# Antibody Fv design against a Leotiomyceta oxidoreductase

The Fv covered a mostly polar surface of this fungal oxidoreductase, where arginine-bearing loops and a helix face lay beside a small hydrophobic patch. Every structure and binding outcome here was predicted by computation, and none was measured.

Target sequence: MSLPYQKVLLVGATSGIGAALADKLVENGTFVIAAGRRKENLDQFVAKHGNTKAAAAVVDILRLESIPEFAASIIKEHPDLDCVFLNAGV

Starting Fv: VH: EVKLEESGGGLVQPGGSMKLSCVASGITLSDYDNSWVRQSPEKGLEWVAEIANAGSDGATHYAASVKGRFTISRDDSKSSVYLQMNNLRPEDTGIYYCTTENYDFTPEVYWGQGTSLTVSS VL: DIVLTQSPASLAVSLGQRATISCRASESEISNLFHFINWFQQRPGQPPKLLIYAGDILESGVPARFSGSGSGTDFSLNIHPMEEDDTAMYFCQQDYSLPFTFGGGTKLEIK

Folding the sequences together gives this model.
Amino acid sequence: MSLPYQKVLLVGATSGIGAALADKLVENGTFVIAAGRRKENLDQFVAKHGNTKAAAAVVDILRLESIPEFAASIIKEHPDLDCVFLNAGV
Amino acid sequence: EVKLEESGGGLVQPGGSMKLSCVASGITLSDYDNSWVRQSPEKGLEWVAEIANAGSDGATHYAASVKGRFTISRDDSKSSVYLQMNNLRPEDTGIYYCTTENYDFTPEVYWGQGTSLTVSS
Amino acid sequence: DIVLTQSPASLAVSLGQRATISCRASESEISNLFHFINWFQQRPGQPPKLLIYAGDILESGVPARFSGSGSGTDFSLNIHPMEEDDTAMYFCQQDYSLPFTFGGGTKLEIK
Repeated sequence: MSLPYQKVLLVGATSGIGAALADKLVENGTFVIAAGRRKENLDQFVAKHGNTKAAAAVVDILRLESIPEFAASIIKEHPDLDCVFLNAGV
Repeated sequence: EVKLEESGGGLVQPGGSMKLSCVASGITLSDYDNSWVRQSPEKGLEWVAEIANAGSDGATHYAASVKGRFTISRDDSKSSVYLQMNNLRPEDTGIYYCTTENYDFTPEVYWGQGTSLTVSS
Repeated sequence: DIVLTQSPASLAVSLGQRATISCRASESEISNLFHFINWFQQRPGQPPKLLIYAGDILESGVPARFSGSGSGTDFSLNIHPMEEDDTAMYFCQQDYSLPFTFGGGTKLEIK
């Protein structure tokens, strides 16, 4: 019924397949940290699900070399993070 | 080829109303965040309103100067974005551009040619 | 709101030389604001055209003589070498948060 992960970081979560996946993960009991460039779209995701079930992180995902440092900062804030999804819109 | 074409501008008296249209081809508008941006000699380029992509539930946002007077909307069946403008003021005069953006790893940014609005007695 | 201040308001540059346009942001607490700075070109009688996005990434079809740089609150557009076709207005823009804001523009001309 639930996924094997309890807390996930989903990059590319504010449109298309990424947004649908983010919604489904939260609905199935996974805490989702939604990440992307559009602050307002991330805020809408958190408002929809509530801050006990979702969080947001603004990041420039067009700059691939910055992703490891970004992930490290997320792990500091969320040490129980157990999965990262990189959604390229495929 | 992606194309955005604005229409509906013209001359209107202060206090009047006008509806701008933007017809898109080559894309599905609801996959993008859609905005109106205006340009005038006195204020330069100014973001006016946005309707978010369908993944963000089409949430709307407005510049403080137009909130309560302008309404952005989208009709996917007509591939169109609209800006209903009420209680127009001379300060609303300018060229209005339709824009679309998506930055989910593959940046896509499109601007139309603009439609001119003059608010004057 | 994030205010962008461009300088100079007008710039004349000889063919083949370097043109540098500055953009300064009012907000200092966004550590990666540079990655949300875009540059637009507007030739006379035309709509704005995206040149550079995410600080320093060239839009498709934009010549390599355009480049973006900066950090913190200070950003620059460089054009080198300057060519006749580059006569235009140039605008910086931030797309970090709504309202998206633009610089006041810089008119670039051949000296």

Numbering is sequential along each chain. Binder residues carry VH or VL, and unprefixed residues belong to the target. Each variant was built on, and compared with, the incumbent, the best design up to that point.

## The Arg37 loop

VH Y103Q with VL F36W was predicted to boost binding. VH Tyr103 in CDR-H3 had only rested against Arg37, whereas glutamine hydrogen-bonded to it and also reached Arg38. In CDR-L1, tryptophan kept the phenylalanine's contacts with Arg37, Val58 and Asp60, added Val59, and hydrogen-bonded to the Arg37 backbone. Either new polar group may have helped, and the pair became the incumbent.

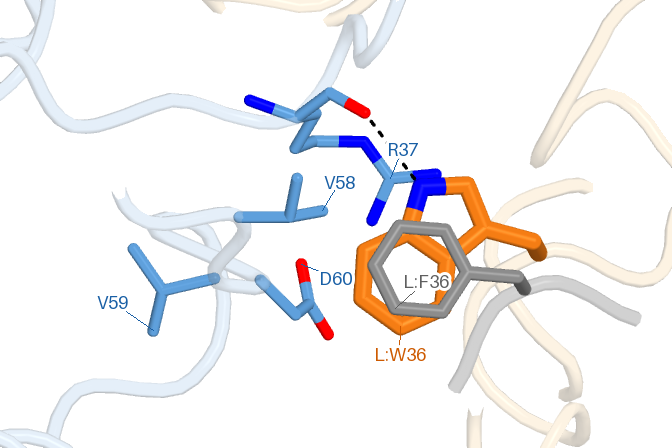
VL F36W beside Arg37, Val58, Val59 and Asp60, with the old side chain gray, the new one orange and target residues blue. These views use one predicted model apiece and draw its polar contacts as dashes; the text goes by what most predictions agree on, which may be fewer bonds.

## The Thr14–Ser15 loop and its surroundings

VH N53D with VH P107L was computed to be strongly unfavorable. In CDR-H2, VH Asn53 had hydrogen-bonded to the Thr14 backbone, but aspartate, which lacks the amide donor, merely lay against Ser15. Leucine in CDR-H3 still met Leu62, so any cost there may have come from losing proline's rigidity.

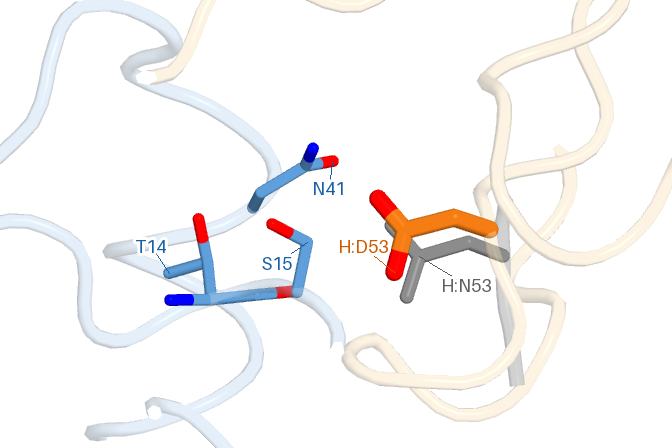
VH N53D with Thr14, Ser15 and Asn41.

VH G55L and VH D57A together brought a large predicted loss. Alanine gave up the CDR-H2 aspartate's salt bridge to Lys48 and hydrogen bond to Gln44. Leucine, like the glycine before it, only grazed the helix around Ala19, apparently offering nothing in return.

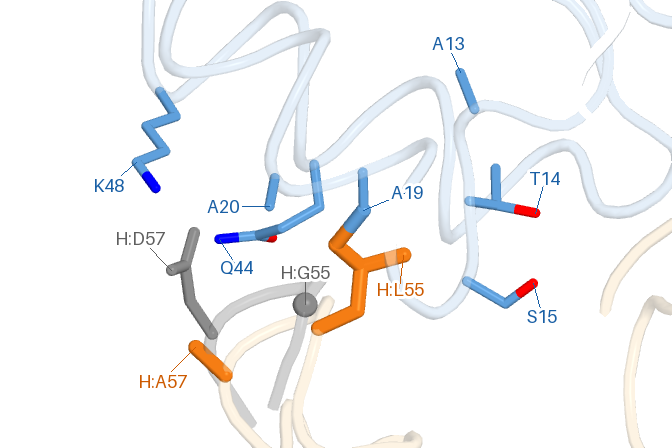
VH G55L and D57A near Thr14, Ala19, Ala20, Gln44 and Lys48.

## CDR-H3 and the light-chain loops

With VH N102Y and VL W36D, predicted binding was much weaker. The CDR-H3 tyrosine traded a hydrogen bond to Ser15 for one to the Gly89 backbone, and lay against Ser15, Gly89 and Val90. VL Asp36 formed a salt bridge with Arg37 but abandoned Val58 through Asp60, suggesting that charge pairing could not replace the ring's broad coverage.

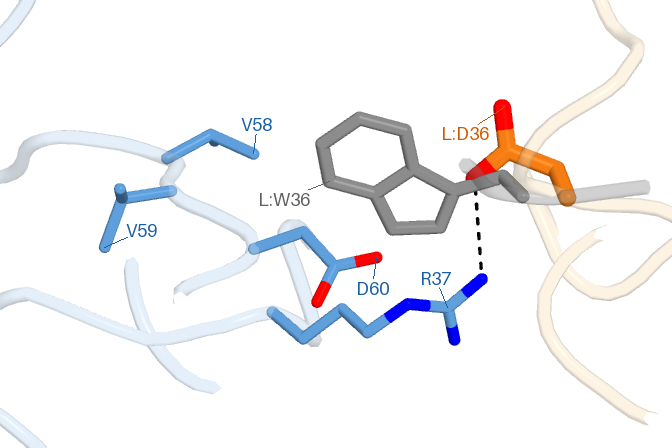
VL W36D with Arg37, Val58, Val59 and Asp60.

VH P107D plus VL L98G underperformed badly in silico. Aspartate, a poor partner for a hydrophobic side chain, lost the proline's contact with Leu62. Glycine in CDR-L3 kept the backbone hydrogen bond to Glu40 but had no side chain to lay against it. Both mutations removed nonpolar contact, a plausible cause.

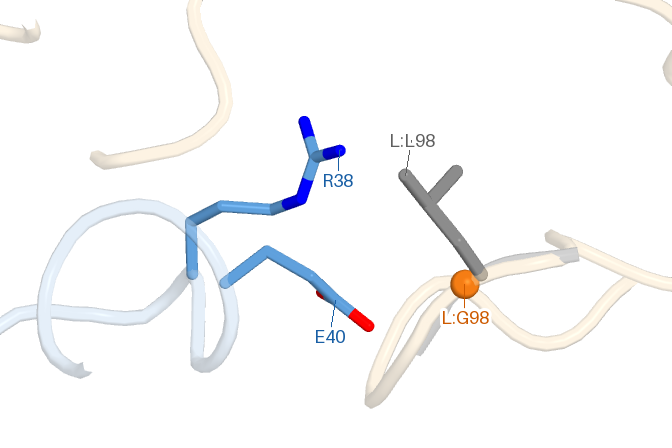
VL L98G beside Arg38 and Glu40.

Combining VH D104N with VL W36I, G55Y and L98K was predicted to diminish binding sharply. The variant could not be placed reliably on the target, so its contacts were unknown. In the incumbent, VH Asp104 had hydrogen-bonded to Thr14 and the Arg37 backbone, VL Trp36 and VL Leu98 had engaged Arg37 and Glu40, and VL Gly55 had skimmed Arg63.

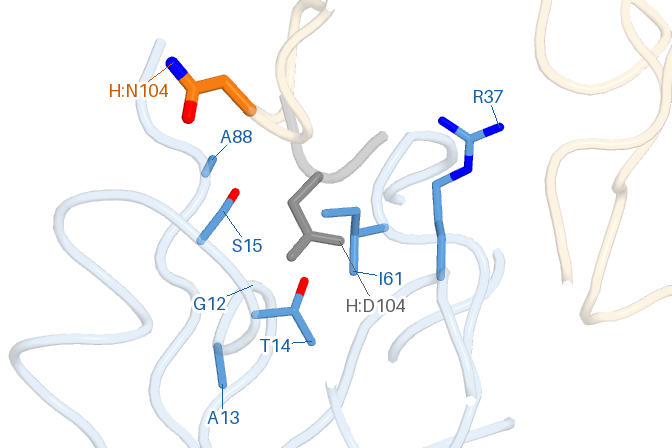
VH D104N among Thr14, Ser15, Arg37 and Ile61.

## From Thr14 across to Leu62

A large predicted loss followed VH N53T with VH S56H. Threonine lost the asparagine's hold on Thr14 and Ser15. Histidine kept the CDR-H2 serine's bond to the Thr14 backbone and also engaged Asn41, yet CDR-H3 lost hydrogen bonds to Ser15 and Arg37. The bulkier ring may have disturbed the neighboring loop's fit.

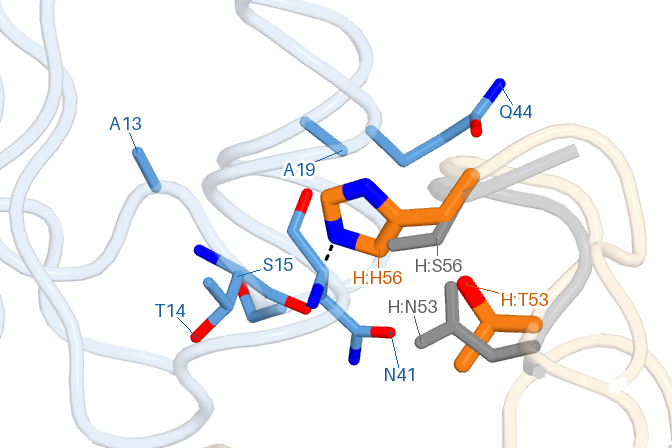
VH S56H and N53T near Thr14, Ser15, Asn41 and Gln44.

The variant carrying VH F105W and P107Y with VL E29M and W36Y was computed to be highly unfavorable. VH Trp105 moved from the phenylalanine's site on Ala88 and Gly89 to a wider patch including Val11, Ile61 and Asn87, and VH Tyr107 stayed on Leu62. However, VL Met29 lost the glutamate's contact with Lys39, and VL Tyr36 touched only Arg37. Added bulk in CDR-H3 apparently did not compensate.

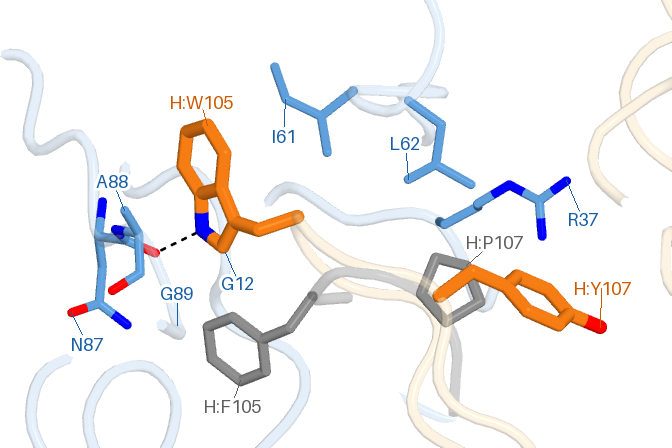
VH F105W and P107Y with Ile61, Leu62, Asn87, Ala88 and Gly89.

Predicted binding fell steeply for VH S56D with VL W36F, and no dependable arrangement of the complex emerged. Phenylalanine could not supply the indole's hydrogen bond to Arg37, though it had been accommodated in the starting Fv. That cast some suspicion on placing a charge where serine had met the Thr14 backbone.

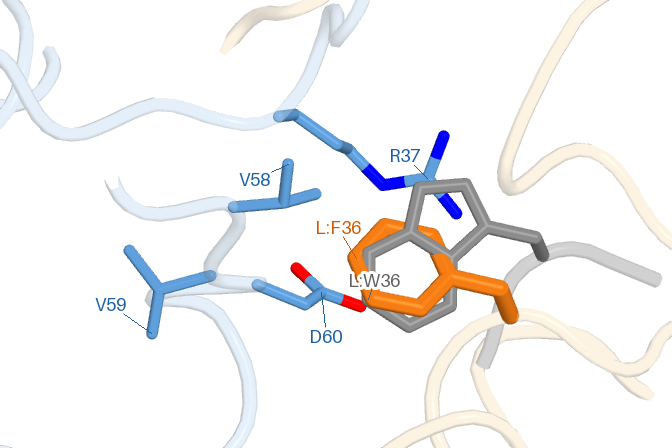
VL W36F with Arg37, Val58, Val59 and Asp60.

## The charged ridge from Arg37 to Arg63

VL S97Y with VL F100Q, both in CDR-L3, underperformed in silico. Serine had been peripheral to Lys39 and Glu40, and tyrosine found no lasting contact. Glutamine barely reached Arg38, against which the phenylalanine had lain. A new salt bridge from VH Glu101 to Arg38 seemingly did not make up for the missing ring.

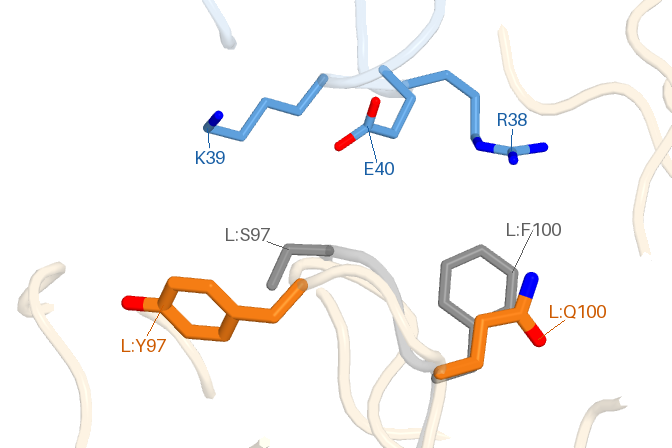
VL F100Q and S97Y beside Arg38, Lys39 and Glu40.

VH Q103W and D104I with VL W36Q and Y96F gave far weaker predicted binding. VH Trp103 touched Arg37 and Leu62 without glutamine's hydrogen bond, and VH Ile104 lost the aspartate's bonds to Thr14 and Arg37. VL Gln36 bonded to Arg37 but left Val58 through Asp60 uncovered, while VL Phe96 disengaged from Lys39 and Val58. Nonpolar CDR-H3 side chains probably suited this polar center poorly.

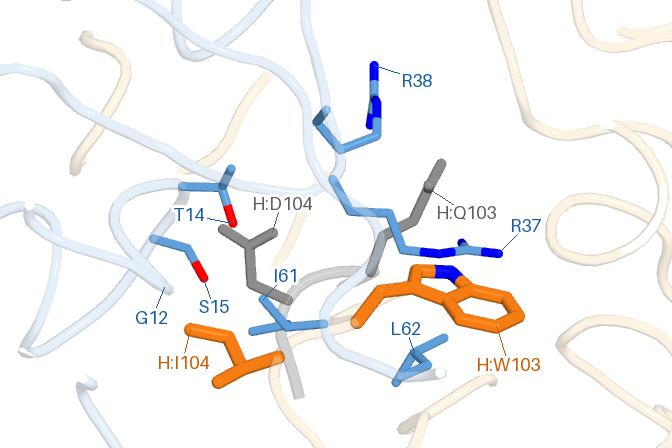
VH D104I and Q103W among Thr14, Arg37, Arg38, Ile61 and Leu62.

VL D56S with VL Y96D was predicted to diminish binding greatly. In CDR-L2, serine reduced the salt bridge with Arg63 to a hydrogen bond. In CDR-L3, aspartate lost the tyrosine's contacts with Lys39 and Val58, so a nearby lysine did not guarantee an ion pair.

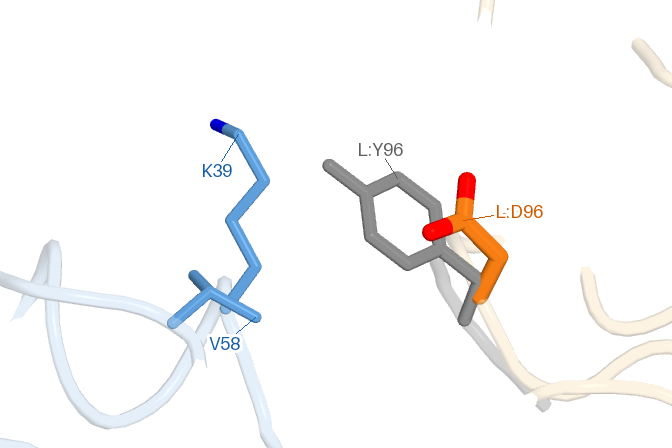
VL Y96D with Lys39 and Val58.

VH D33W with VH P107V produced a large predicted loss. The CDR-H1 aspartate had formed a salt bridge with Arg38 and a hydrogen bond to Asn41. Tryptophan only leaned on Asn41, and CDR-H2 lost contacts with Thr14 and Ser15. Valine retained Leu62, making the missing charge a likely, though unisolated, cause.

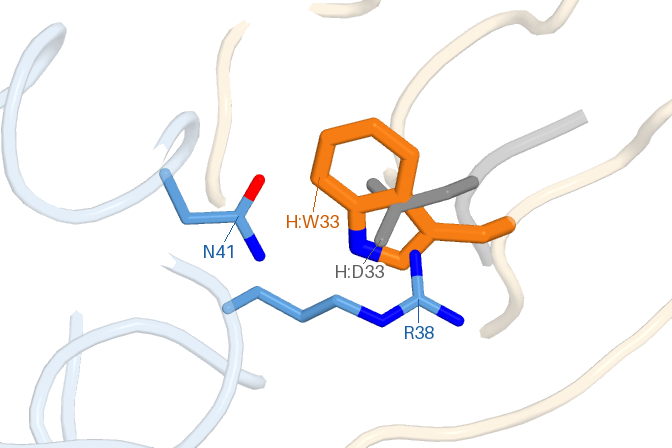
VH D33W beside Arg38 and Asn41.

## The rim around Leu62, Arg63 and Gly89

VH D31E and F105L with VL G55F and I57L outperformed the incumbent in silico. In CDR-L2, phenylalanine lay against Arg63, which glycine had hardly reached, and leucine added Leu62 to isoleucine's contact with Arg63. VH Glu31 only brushed Ser15, VH Leu105 gave up firm contact with Ala88 and Gly89, and VL His35 lost its hydrogen bond to Arg63. Better CDR-L2 coverage was a plausible explanation, but no mutation was tested alone. The whole set was carried forward.

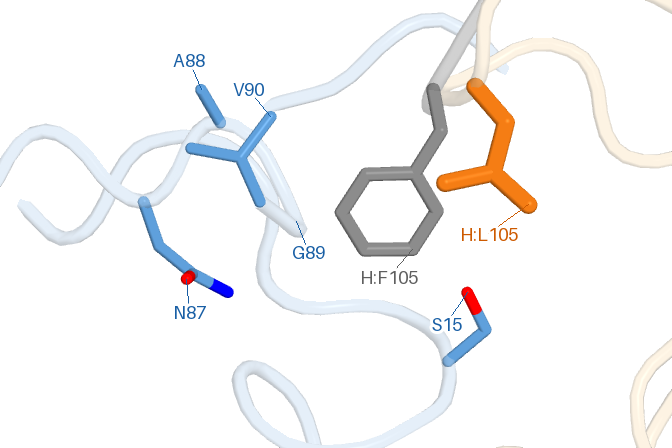
VH F105L with Ser15, Asn87, Ala88, Gly89 and Val90.

## The polar center around Thr14 and Arg37

VH D104I with VL H35D was computed to be unfavorable. Isoleucine again lost the hydrogen bonds to Thr14 and Arg37, settling against Ala88 instead. The CDR-L1 aspartate gained a salt bridge to Arg63 but lost histidine's hydrogen bond to Asp60, and may have been repelled by that acid.

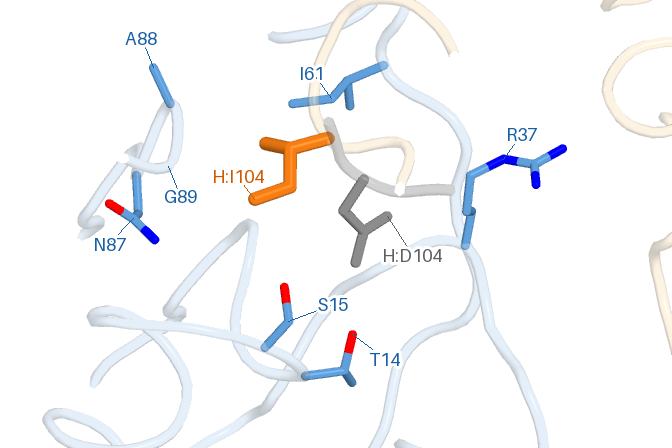
VH D104I among Thr14, Arg37, Ile61 and Ala88.

For VH S56G with VH Q103H, predicted binding was much weaker. Glycine lost serine's bond to the Thr14 backbone and its contact with Asn41. Histidine stayed against Arg38 but let go of Arg37, suggesting that glutamine's flexible amide fitted better than a ring.

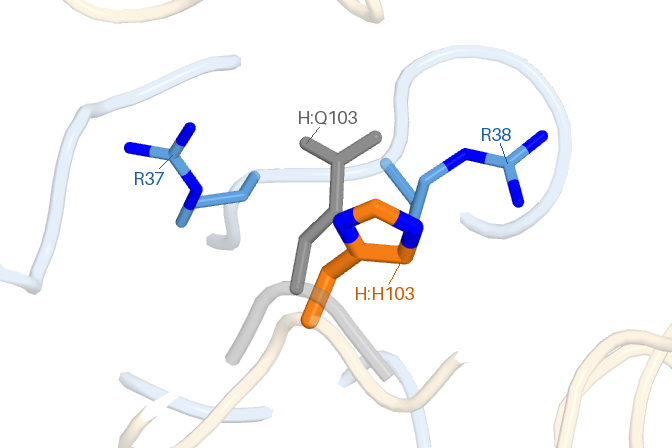
VH Q103H with Arg37 and Arg38.

VH D33E and N53D with VL W36F and D56E underperformed severely in silico, yielding no trustworthy model of the complex. The mutations lengthened the acids that had paired with Arg38 and Arg63 and removed likely donors to the Thr14 and Arg37 backbones. Which change mattered could not be determined.

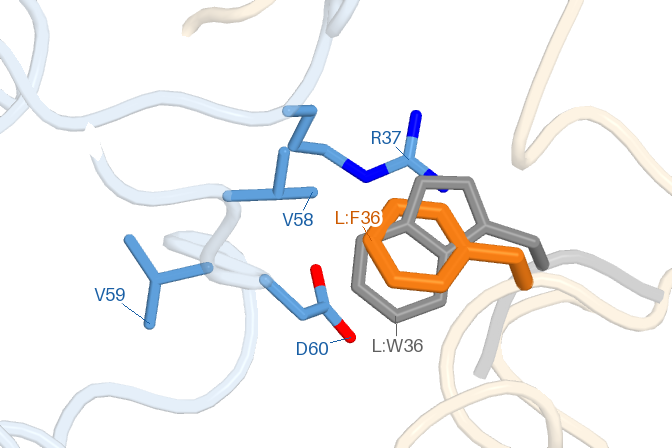
VL W36F beside Arg37, Val58, Val59 and Asp60.

## What this surface wants from a binder

The best design carried VH D31E, Y103Q and F105L with VL F36W, G55F and I57L. Its interface was modelled with confidence, and its predicted binding was far stronger than the starting Fv's.

Final Fv: VH: EVKLEESGGGLVQPGGSMKLSCVASGITLSEYDNSWVRQSPEKGLEWVAEIANAGSDGATHYAASVKGRFTISRDDSKSSVYLQMNNLRPEDTGIYYCTTENQDLTPEVYWGQGTSLTVSS VL: DIVLTQSPASLAVSLGQRATISCRASESEISNLFHWINWFQQRPGQPPKLLIYAFDLLESGVPARFSGSGSGTDFSLNIHPMEEDDTAMYFCQQDYSLPFTFGGGTKLEIK

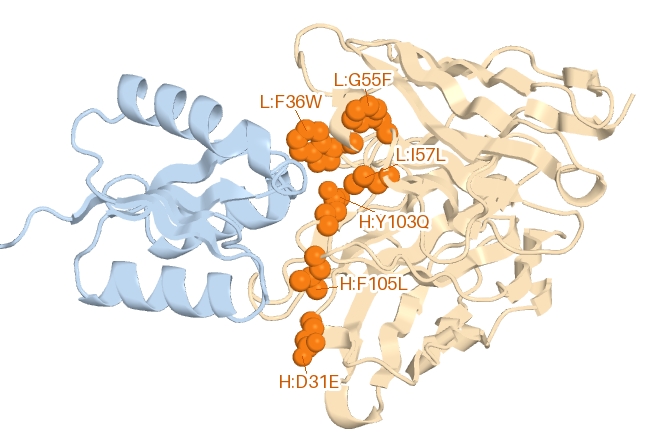
The final complex, with the target pale blue, the binder pale orange and side chains that differ from the start as orange spheres.

Because mutations always came in groups, preferences at single positions remained inferences. Around Arg37, the predictions favored hydrogen-bonding partners at VH Gln103 and VH Asp104, plus the broad indole of VL Trp36 extending over Val58 to Asp60. They favored acids opposite the other basic residues: VH Asp33 and VH Glu50 for Arg38, VH Asp57 for Lys48, and VL Asp56 for Arg63.

The Thr14 backbone suited small, neutral polar side chains, VH Asn53 and VH Ser56. Nonpolar or aromatic cover was preferred around that polar core: VH Pro107 and VL Leu57 on Leu62, VL Phe55 on Arg63, VL Tyr96 on Val58, VL Leu98 on Glu40, and VL Phe100 on Arg38.

The predictions argued against hydrophobic replacements for the polar CDR-H3 contacts, added charge at VH 53 or 56, and giving up a well-seated ring or an existing hydrogen bond merely to gain a salt bridge.